The target is the putative quinol monooxygenase YgiN from Pseudomonadota.

Target sequence: MIHVVAIITTEAGKRAEVLEAFAKIVPLVHAESGCIEYQPVTDADGAGSNQTPLGPDTFIVAEKWASMDELKAHSASDHMAEYARTVKGLIAGRKVHILN

Starting nanobody, numbered sequentially along the chain: EVQLVESGGGVVQPGRSLRLSCAASGFTSDNYLDHWVRQAPGKGLEWIGNILKDGTTKYNPSLKSLVTISRDDSTNTLYLQMNSLRAEDTAIYYCARVELDPADPRKWIMSWGKGTLVTVSS

The predicted pose of the binder on its target:
């Protein structure tokens, strides 16, 4: 079981555009071998003072993969490459934590 | 021509249930997955879940207790059952079919329906 937390910071004001492009590839990722969870998430409403906000230009992709090999195949997929081209210039930063 | 047509949307009261249908036609591939996706007003697309050819389902964890996906292979129809509807479930609901591109097996082809509107209002 591989857990991934991908923290994506977009250029100011571009998060909705990036999330729209990202959401279109989510069904394709769920078709991949080994995909257990793959979900873009943003700040929840109603969490109160317990929440450290991501802010308006950041989202997280919460992922689970059955194996490291399947995660590597995901990273090399054509639809992830097409997504990357679509959002080129809209991403300010990316931090990826691969955990088990 | 491949086609996905959603139906069953409309105005419903909070707490009620609703079943959406998606009729698939013109598809010739046996290698596909069917999905439900929704878009609330002013929000991005939200993946609800999918159903594999063998009937196995997978759900967005935040919606898992609220929805059930099923398929009738004899009518080529995908269903979304939604229970205990709330105002936040107001959205356009889309079905989508993902299949391998016969011209490039490294690529997936995705076909979308036009959507059906569900409004949850008292």
């Amino acid at each position: 079981m591989i857990h991934v937390v991908a923290i994506i910071t977009t250029e100011a004001g571009k998060r909705a555009e990036v999330l729209e492009a990202f959401a279109k590839i989510v069904p394709l990722v769920h078709a991949e071998s080994g995909c257990i969870e793959y979900q873009p998430v943003t700040d929840a409403d109603g969490a109160g003072s317990n929440q450290t906000p991501l802010g308006p230009d950041t989202f997280i992709v919460a992922e689970k993969w059955a194996s490291m090999d399947e995660l590597k195949a995901h990273s090399a997929s054509d639809h992830m490459a097409e997504y990357a081209r679509t959002v080129k210039g809209l991403i300010a930063g990316r931090k990826v934590h691969i955990l088990n | 021509e491949v086609q996905l047509v959603e139906s069953g949307g409309g105005v419903v009261q909070p707490g009620r249930s609703l079943r959406l249908s998606c009729a698939a036609s013109g598809f010739t591939s046996d290698n596909y997955l069917d999905h439900w996706v929704r878009q609330a007003p002013g929000k991005g697309l939200e993946w609800i879940g999918n159903i594999l050819k063998d009937g196995t389902t997978k759900y967005n964890p935040s919606l898992k207790s609220l929805v059930t996906i099923s398929r009738d292979d004899s009518t080529n129809t995908l269903y979304l059952q939604m229970n205990s509807l709330r105002a936040e479930d107001t959205a356009i609901y889309y079905c989508a079919r993902v299949e391998l591109d016969p011209a490039d097996p490294r690529k997936w082809i995705m076909s979308w329906g036009k959507g059906t509107l569900v409004t949850v209002s008292s």

All structures and effects on binding described here are computed estimates, and none has been tested by experiment.

## Candidate 1: V98→Y

The first mutation replaces a small valine in the binder's CDR3 with a bulky aromatic residue. The starting design, our initial reference, has no reliable placement on the target, so V98 has no contacts to assign. The bottom line on V98→Y is poorer predicted binding. The placement stays uncertain, leaving no contacts to explain the result, and valine is kept.

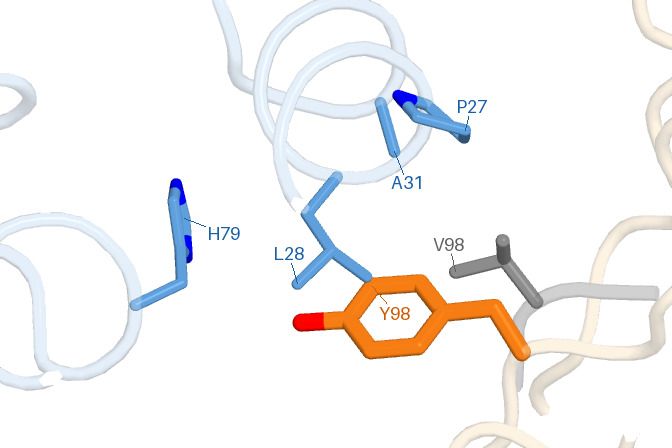
V98→Y, with the old side chain in gray, the new one in orange and target residues P27, L28, A31 and H79 in blue. Only one of the repeated predictions is pictured each time, with dashes for its possible hydrogen bonds; some don't hold up in repeat predictions, and the text doesn't count them.

## Candidate 2: L52→R

In CDR2, L52 likewise has no assignable contacts, and here it becomes a long, positively charged arginine. Bearing L52→R, the binder is predicted to bind more strongly, and this candidate becomes the reference. The model now places the binder on the target, although R52 only grazes target H30. A polar side chain may suit this spot better than leucine, but so light a contact does not fully explain the gain.

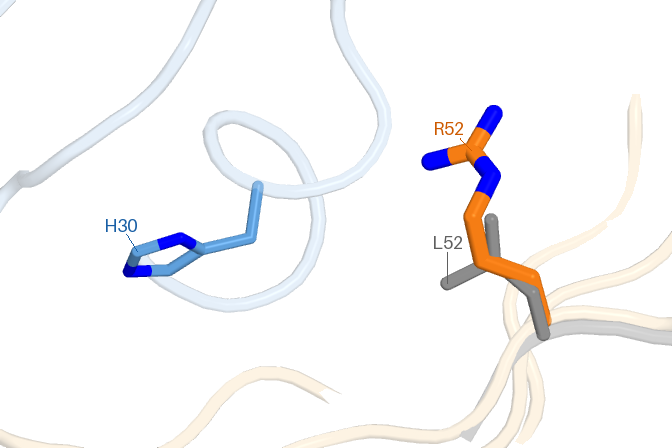
L52→R, shown with target H30.

## Candidate 3: M110→I

M110 in CDR3 rests against P27 and L28, in a helix of the target. M110→I likely makes the nanobody a tighter binder than the reference, so it is carried forward alongside R52. Isoleucine touches the same two residues, and binder W112 gains contact with target K24. A branched, less flexible side chain probably covers this nonpolar patch while giving up less freedom of motion than methionine does.

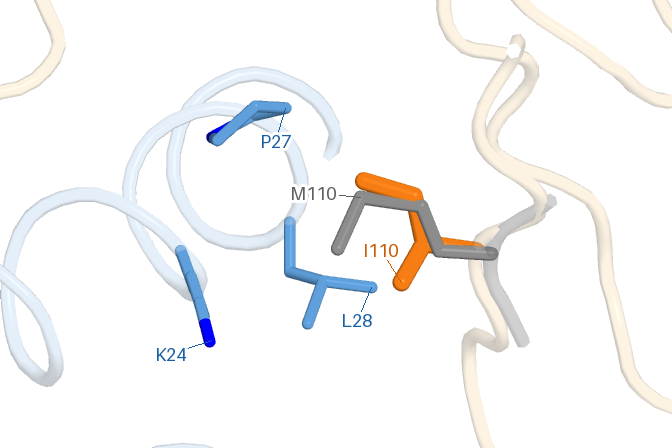
M110→I, shown with target K24, P27 and L28.

## Candidate 4: H35→W

H35 in CDR1 lies against target P27 and hydrogen-bonds to its backbone. For H35→W, the prediction comes down to poorer binding, and histidine stays.

Tryptophan touches target P27 and H30 but lacks the hydrogen bond. Binder K58 trades its contacts with target H30 for a bond to the backbone of target I36. Binder L33 also reaches target H30, while binder L45 leaves target A23. The larger ring appears to disturb its surroundings.

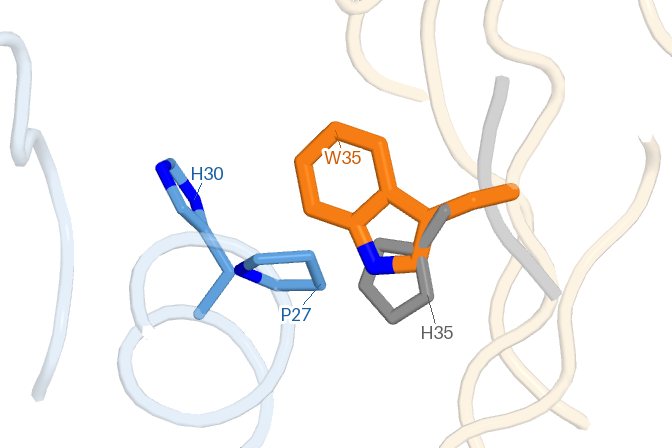
H35→W, shown with target P27 and H30.

## Candidate 5: L33→G

L33 in CDR1 touches target A31, and glycine removes its side chain altogether. With L33→G, the binder is expected to bind about as strongly as before, so the reference is unchanged. G33 makes no lasting target contact, and binder H35 loses its hydrogen bond to target P27. Neither the leucine contact nor that bond seems to contribute much on balance.

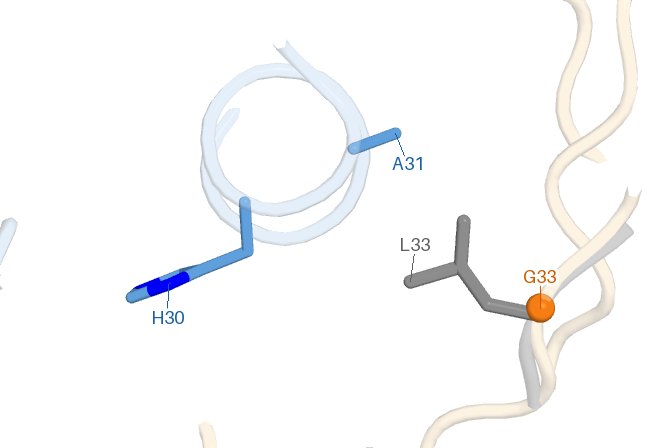
L33→G, shown with target H30 and A31.

## Candidate 6: V98→R

In the current reference, V98 of CDR3 sits against target P27 and L28. V98→R likely makes the nanobody a far looser binder and is set aside. The model can no longer place the binder reliably. Arginine is probably too long for this space, and burying its charge against proline and leucine would be costly.

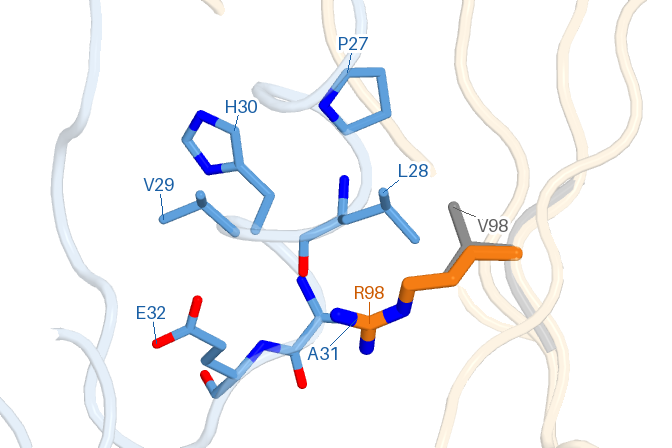
V98→R, laid onto the reference's pose, with target P27, L28, V29, H30, A31 and E32.

## Candidate 7: V98→M

Methionine offers a longer but still nonpolar replacement for the valine that meets target P27 and L28. The computed verdict on V98→M is much poorer binding, so valine remains.

M98 still touches both residues, and binder W108 gains contact with target L28. However, binder H35 loses its bond to target P27, binder K58 no longer lies against target H30, and binder I110 leaves target L28. The extra length may prevent neighboring side chains from seating properly.

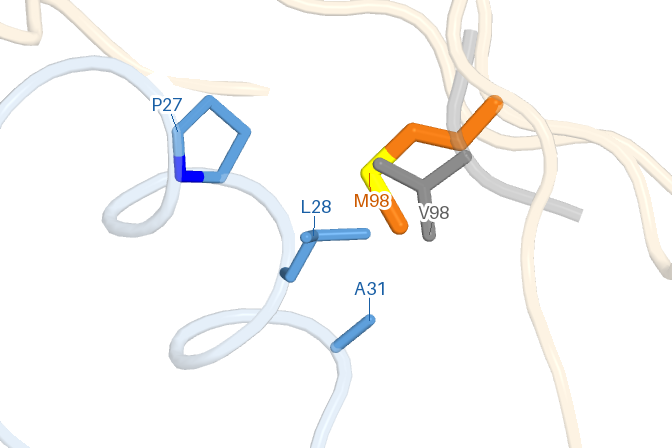
V98→M, shown with target P27, L28 and A31.

## Candidate 8: W108→F

W108 in CDR3 contacts target A31, and phenylalanine puts a smaller aromatic ring in its place. Carrying W108→F, the binder has essentially unchanged predicted binding strength, and the reference stands. F108 touches target L28 and H79 as well as A31. Since the wider contact brings no clear benefit, aromatic packing here may be worth little.

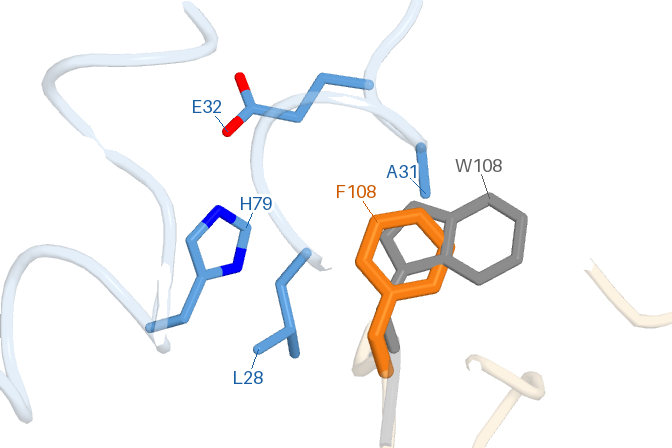
W108→F, shown with target L28, A31, E32 and H79.

## Candidate 9: K58→S

K58 in CDR2 lies along target H30, hydrogen-bonds to it, and also bonds to the backbone of target C35. K58→S likely gives a looser binder than the reference, so lysine is retained. Serine keeps no consistent contact with the target. It can form hydrogen bonds, but is presumably too short to reach the partners available to lysine's amino group.

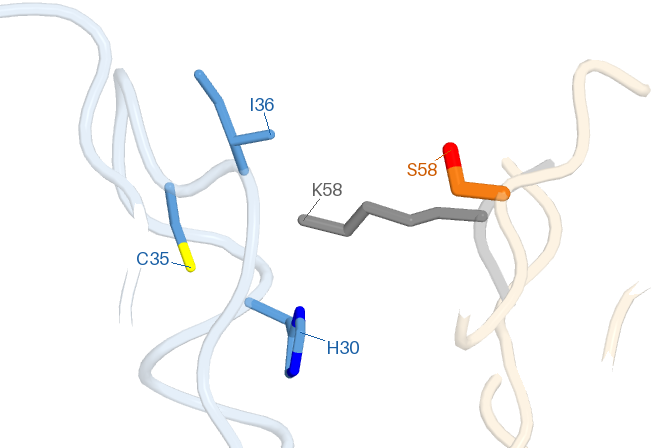
K58→S, shown with target H30, C35 and I36.

## Candidate 10: V98→A

This mutation trims two methyl groups from the CDR3 valine that rests on target P27 and L28. The predicted result of V98→A is poorer binding, and it is not kept. Alanine only brushes target L28, although binder W108 picks up contact with that residue. The smaller side chain probably leaves the nonpolar patch underfilled.

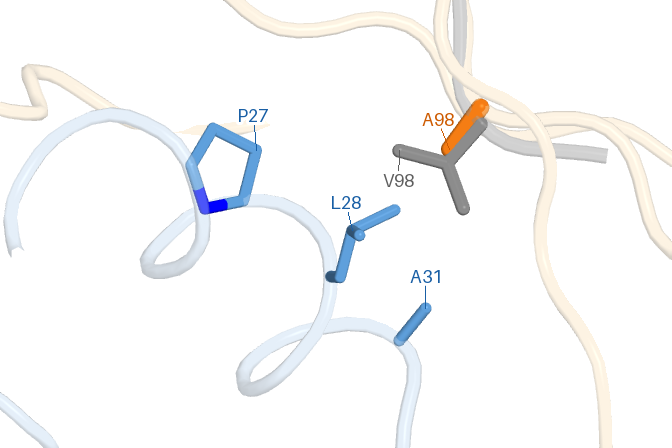
V98→A, shown with target P27, L28 and A31.

## Candidate 11: I110→K

I110 in CDR3 shares target P27 and L28 with binder V98, and lysine introduces a positive charge there. With I110→K, the binder is predicted to bind far less strongly, so isoleucine stays.

K110 touches target K24 and L28 and hydrogen-bonds to the K24 backbone, but leaves P27. The binder shifts on the target, and its K58 loses hold of target H30. The new bond apparently cannot offset placing a charge beside a nonpolar patch and another lysine.

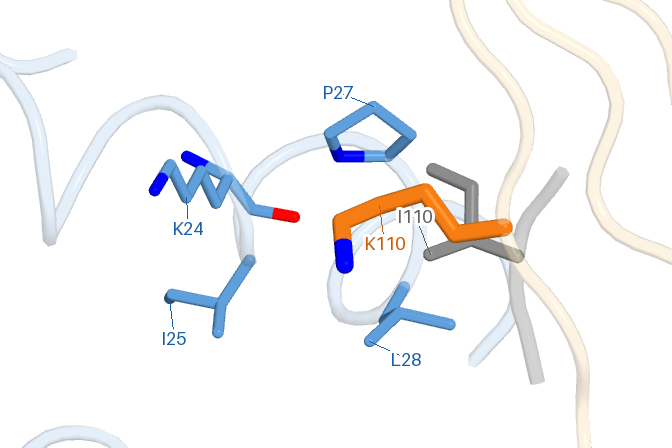
I110→K, shown with target K24, I25, P27 and L28.

## Candidate 12: I110→P

The same isoleucine, covering target P27 and L28, now becomes proline, whose ring constrains the backbone. Relative to the reference, I110→P likely loosens binding, and it is dropped.

P110 keeps only target L28. Binder K58 loses target H30, and binder N60 loses its hydrogen bond to target Q39. New framework contacts appear, from binder K43 to target D43 and from binder L45 and E46 to target Q39. These seem a poor exchange for good coverage of the helix.

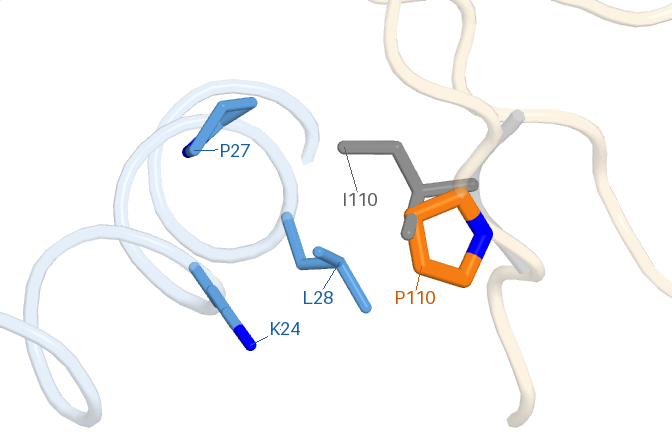
I110→P, shown with target K24, P27 and L28.

## Candidate 13: W108→S

The bulky W108 of CDR3, which touches target A31, becomes a small, polar serine. The bottom line on W108→S is improved predicted binding, and S108 joins R52 and I110 in the new reference.

Serine only skims target L28 and H79. Elsewhere, binder W47, V98 and R106 gain contacts with target P27, A31 and S77, respectively, while binder N60 loses its bond to target Q39. Removing the ring may let the rest of the binder settle more closely, which the still bulky phenylalanine would not allow.

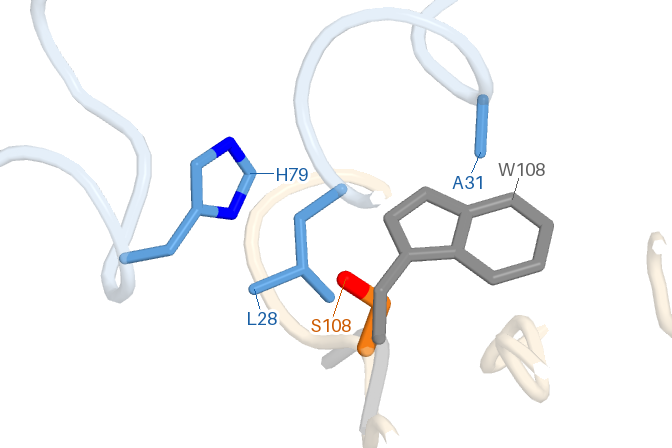
W108→S, shown with target L28, A31 and H79.

## Candidate 14: L33→V

L33 in CDR1 still rests on target A31, and valine shortens it by one carbon. Bearing L33→V, the binder is expected to bind more strongly, and this candidate becomes the reference.

V33 keeps the contact, while CDR2 gains hydrogen bonds to the target backbone: binder N50 to H30, and binder R52 to H30 and A31. Valine plausibly makes room for CDR2 to approach while preserving the nonpolar contact that glycine gives up.

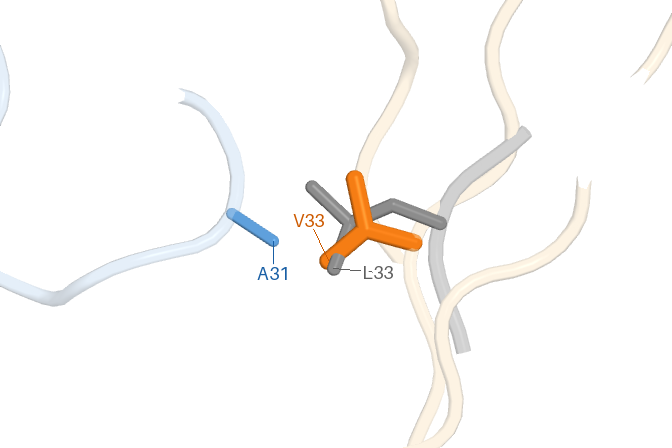
L33→V, shown with target A31.

## Candidate 15: R52→W

R52 in CDR2 now hydrogen-bonds to the backbone of target H30 and A31. R52→W likely makes the nanobody a looser binder than the reference, so arginine is kept. Tryptophan leans on target A31 without forming either bond, and binder K58 loses its bond to the backbone of target H30. The carbonyls at this end of the helix seem better served by arginine's flexible hydrogen-bond donors than by a rigid ring.

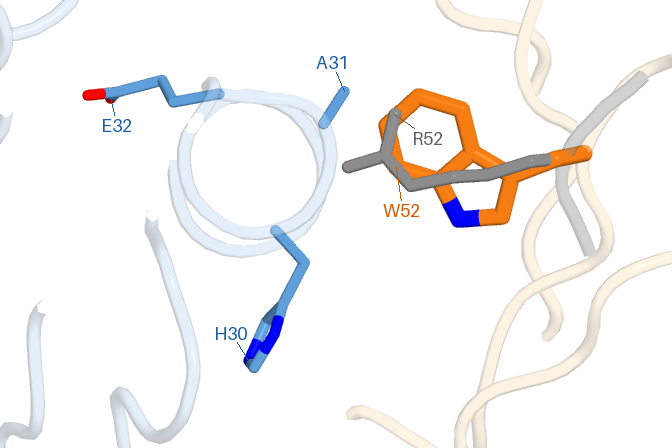
R52→W, shown with target H30, A31 and E32.

## Candidate 16: K58→T

In this reference, K58 of CDR2 lies against target H30 and bonds to its side chain and backbone, as well as to the backbone of target C35. The modeled outcome of K58→T is poorer binding, and lysine remains. Threonine makes only glancing contact with target I36, although binder N60 regains its bond to target Q39. As with serine, the likely problem is insufficient reach.

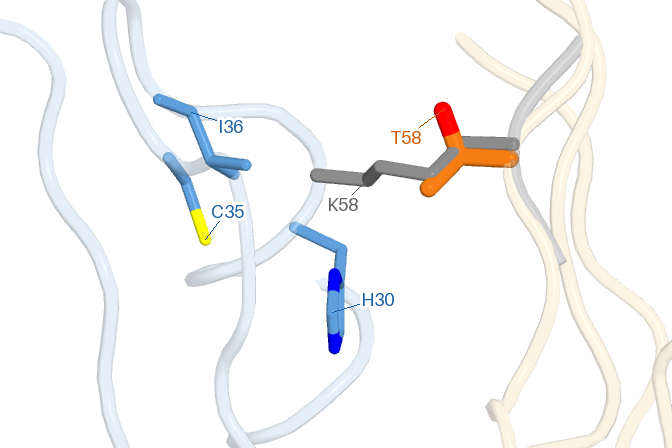
K58→T, shown with target H30, C35 and I36.

## Candidate 17: V98→L

V98 in CDR3 now nestles against target P27, L28 and A31. Leucine adds one carbon and moves the branch point outward. With V98→L, the binder is predicted to bind much less strongly, so the reference holds.

L98 touches only target L28. Binder V33 leaves target A31, and binder H35 and N50 lose their bonds to the backbone of target P27 and H30. As with methionine, a longer side chain appears to prop the surfaces apart despite being nonpolar.

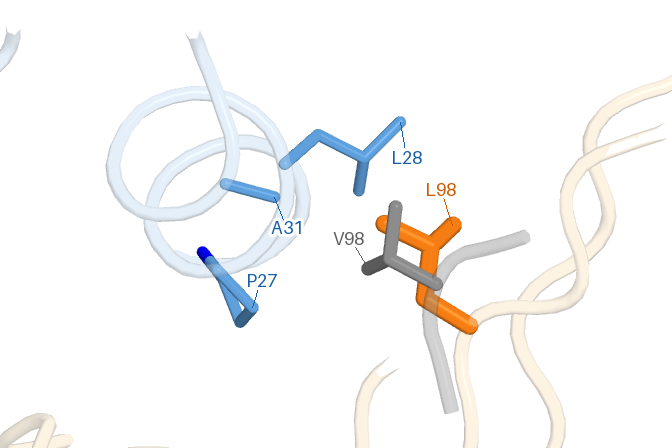
V98→L, shown with target P27, L28 and A31.

## Candidate 18: H35→A

Alanine removes the ring with which H35 of CDR1 touches target P27 and bonds to its backbone. H35→A likely leaves the binder neither appreciably tighter nor looser, and the reference keeps histidine.

A35 has no persistent target contact and binder V98 loses target P27, while binder R52 gains a bond to the backbone of target E32. That bond may compensate, or histidine may simply contribute little. Either way, tryptophan's penalty here more likely reflects bulk than the missing hydrogen bond.

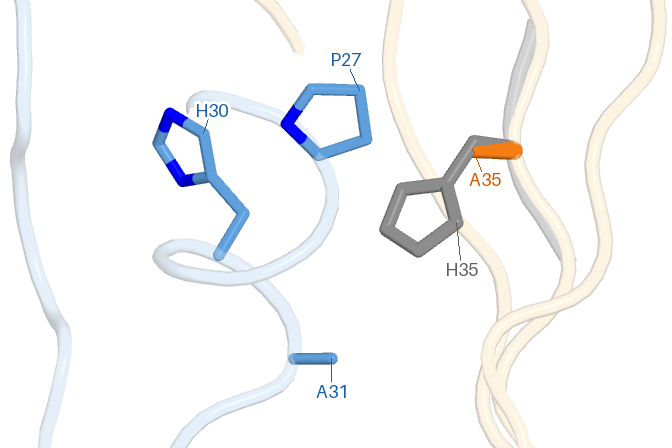
H35→A, shown with target P27, H30 and A31.

## The resulting design and the target's preferences

The best design overall is candidate 14, which carries L33→V + L52→R + W108→S + M110→I. It is predicted to bind far better than the starting nanobody, and its interface is modeled with confidence.

Final sequence: EVQLVESGGGVVQPGRSLRLSCAASGFTSDNYVDHWVRQAPGKGLEWIGNIRKDGTTKYNPSLKSLVTISRDDSTNTLYLQMNSLRAEDTAIYYCARVELDPADPRKSIISWGKGTLVTVSS

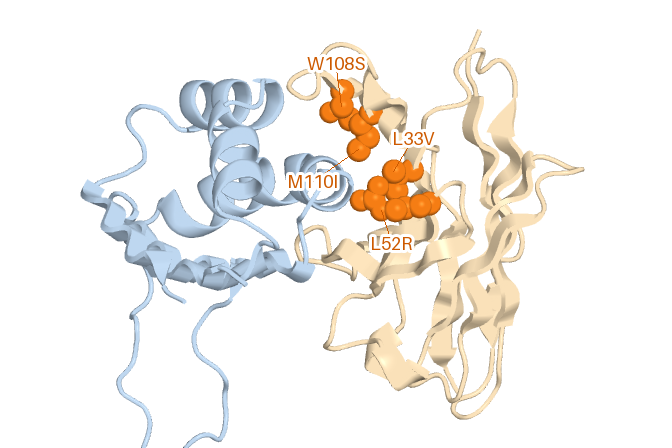
The whole final complex, with the target in pale blue, the binder in pale orange and the side chains that differ from the start as orange spheres.

The predictions favor a close nonpolar fit over target P27, L28 and A31, supplied by valine at binder position 98, isoleucine at 110 and valine at 33. Position 98 looks especially exacting, since alanine and every larger residue tried fare worse. The binder's framework extends this surface, with L45 on target A23, W47 on target V26, P27 and H30, and W112 on target P27. At the edge, binder R106 meets target S77 and forms a backbone hydrogen bond with target D78.

Around target H30, A31 and C35, the predictions favor long hydrogen-bond donors that can reach the backbone: arginine at binder position 52 and lysine at 58, supported by N50. Binder position 108 does better with a small serine than with an aromatic ring, and position 35 accepts either histidine or alanine.

The models argue against extra length at binder position 98, lysine or proline at 110, short side chains at 58, and tryptophan at 35 or 52. On this surface, they tend to favor side chains that leave their neighbors free to make good contacts too.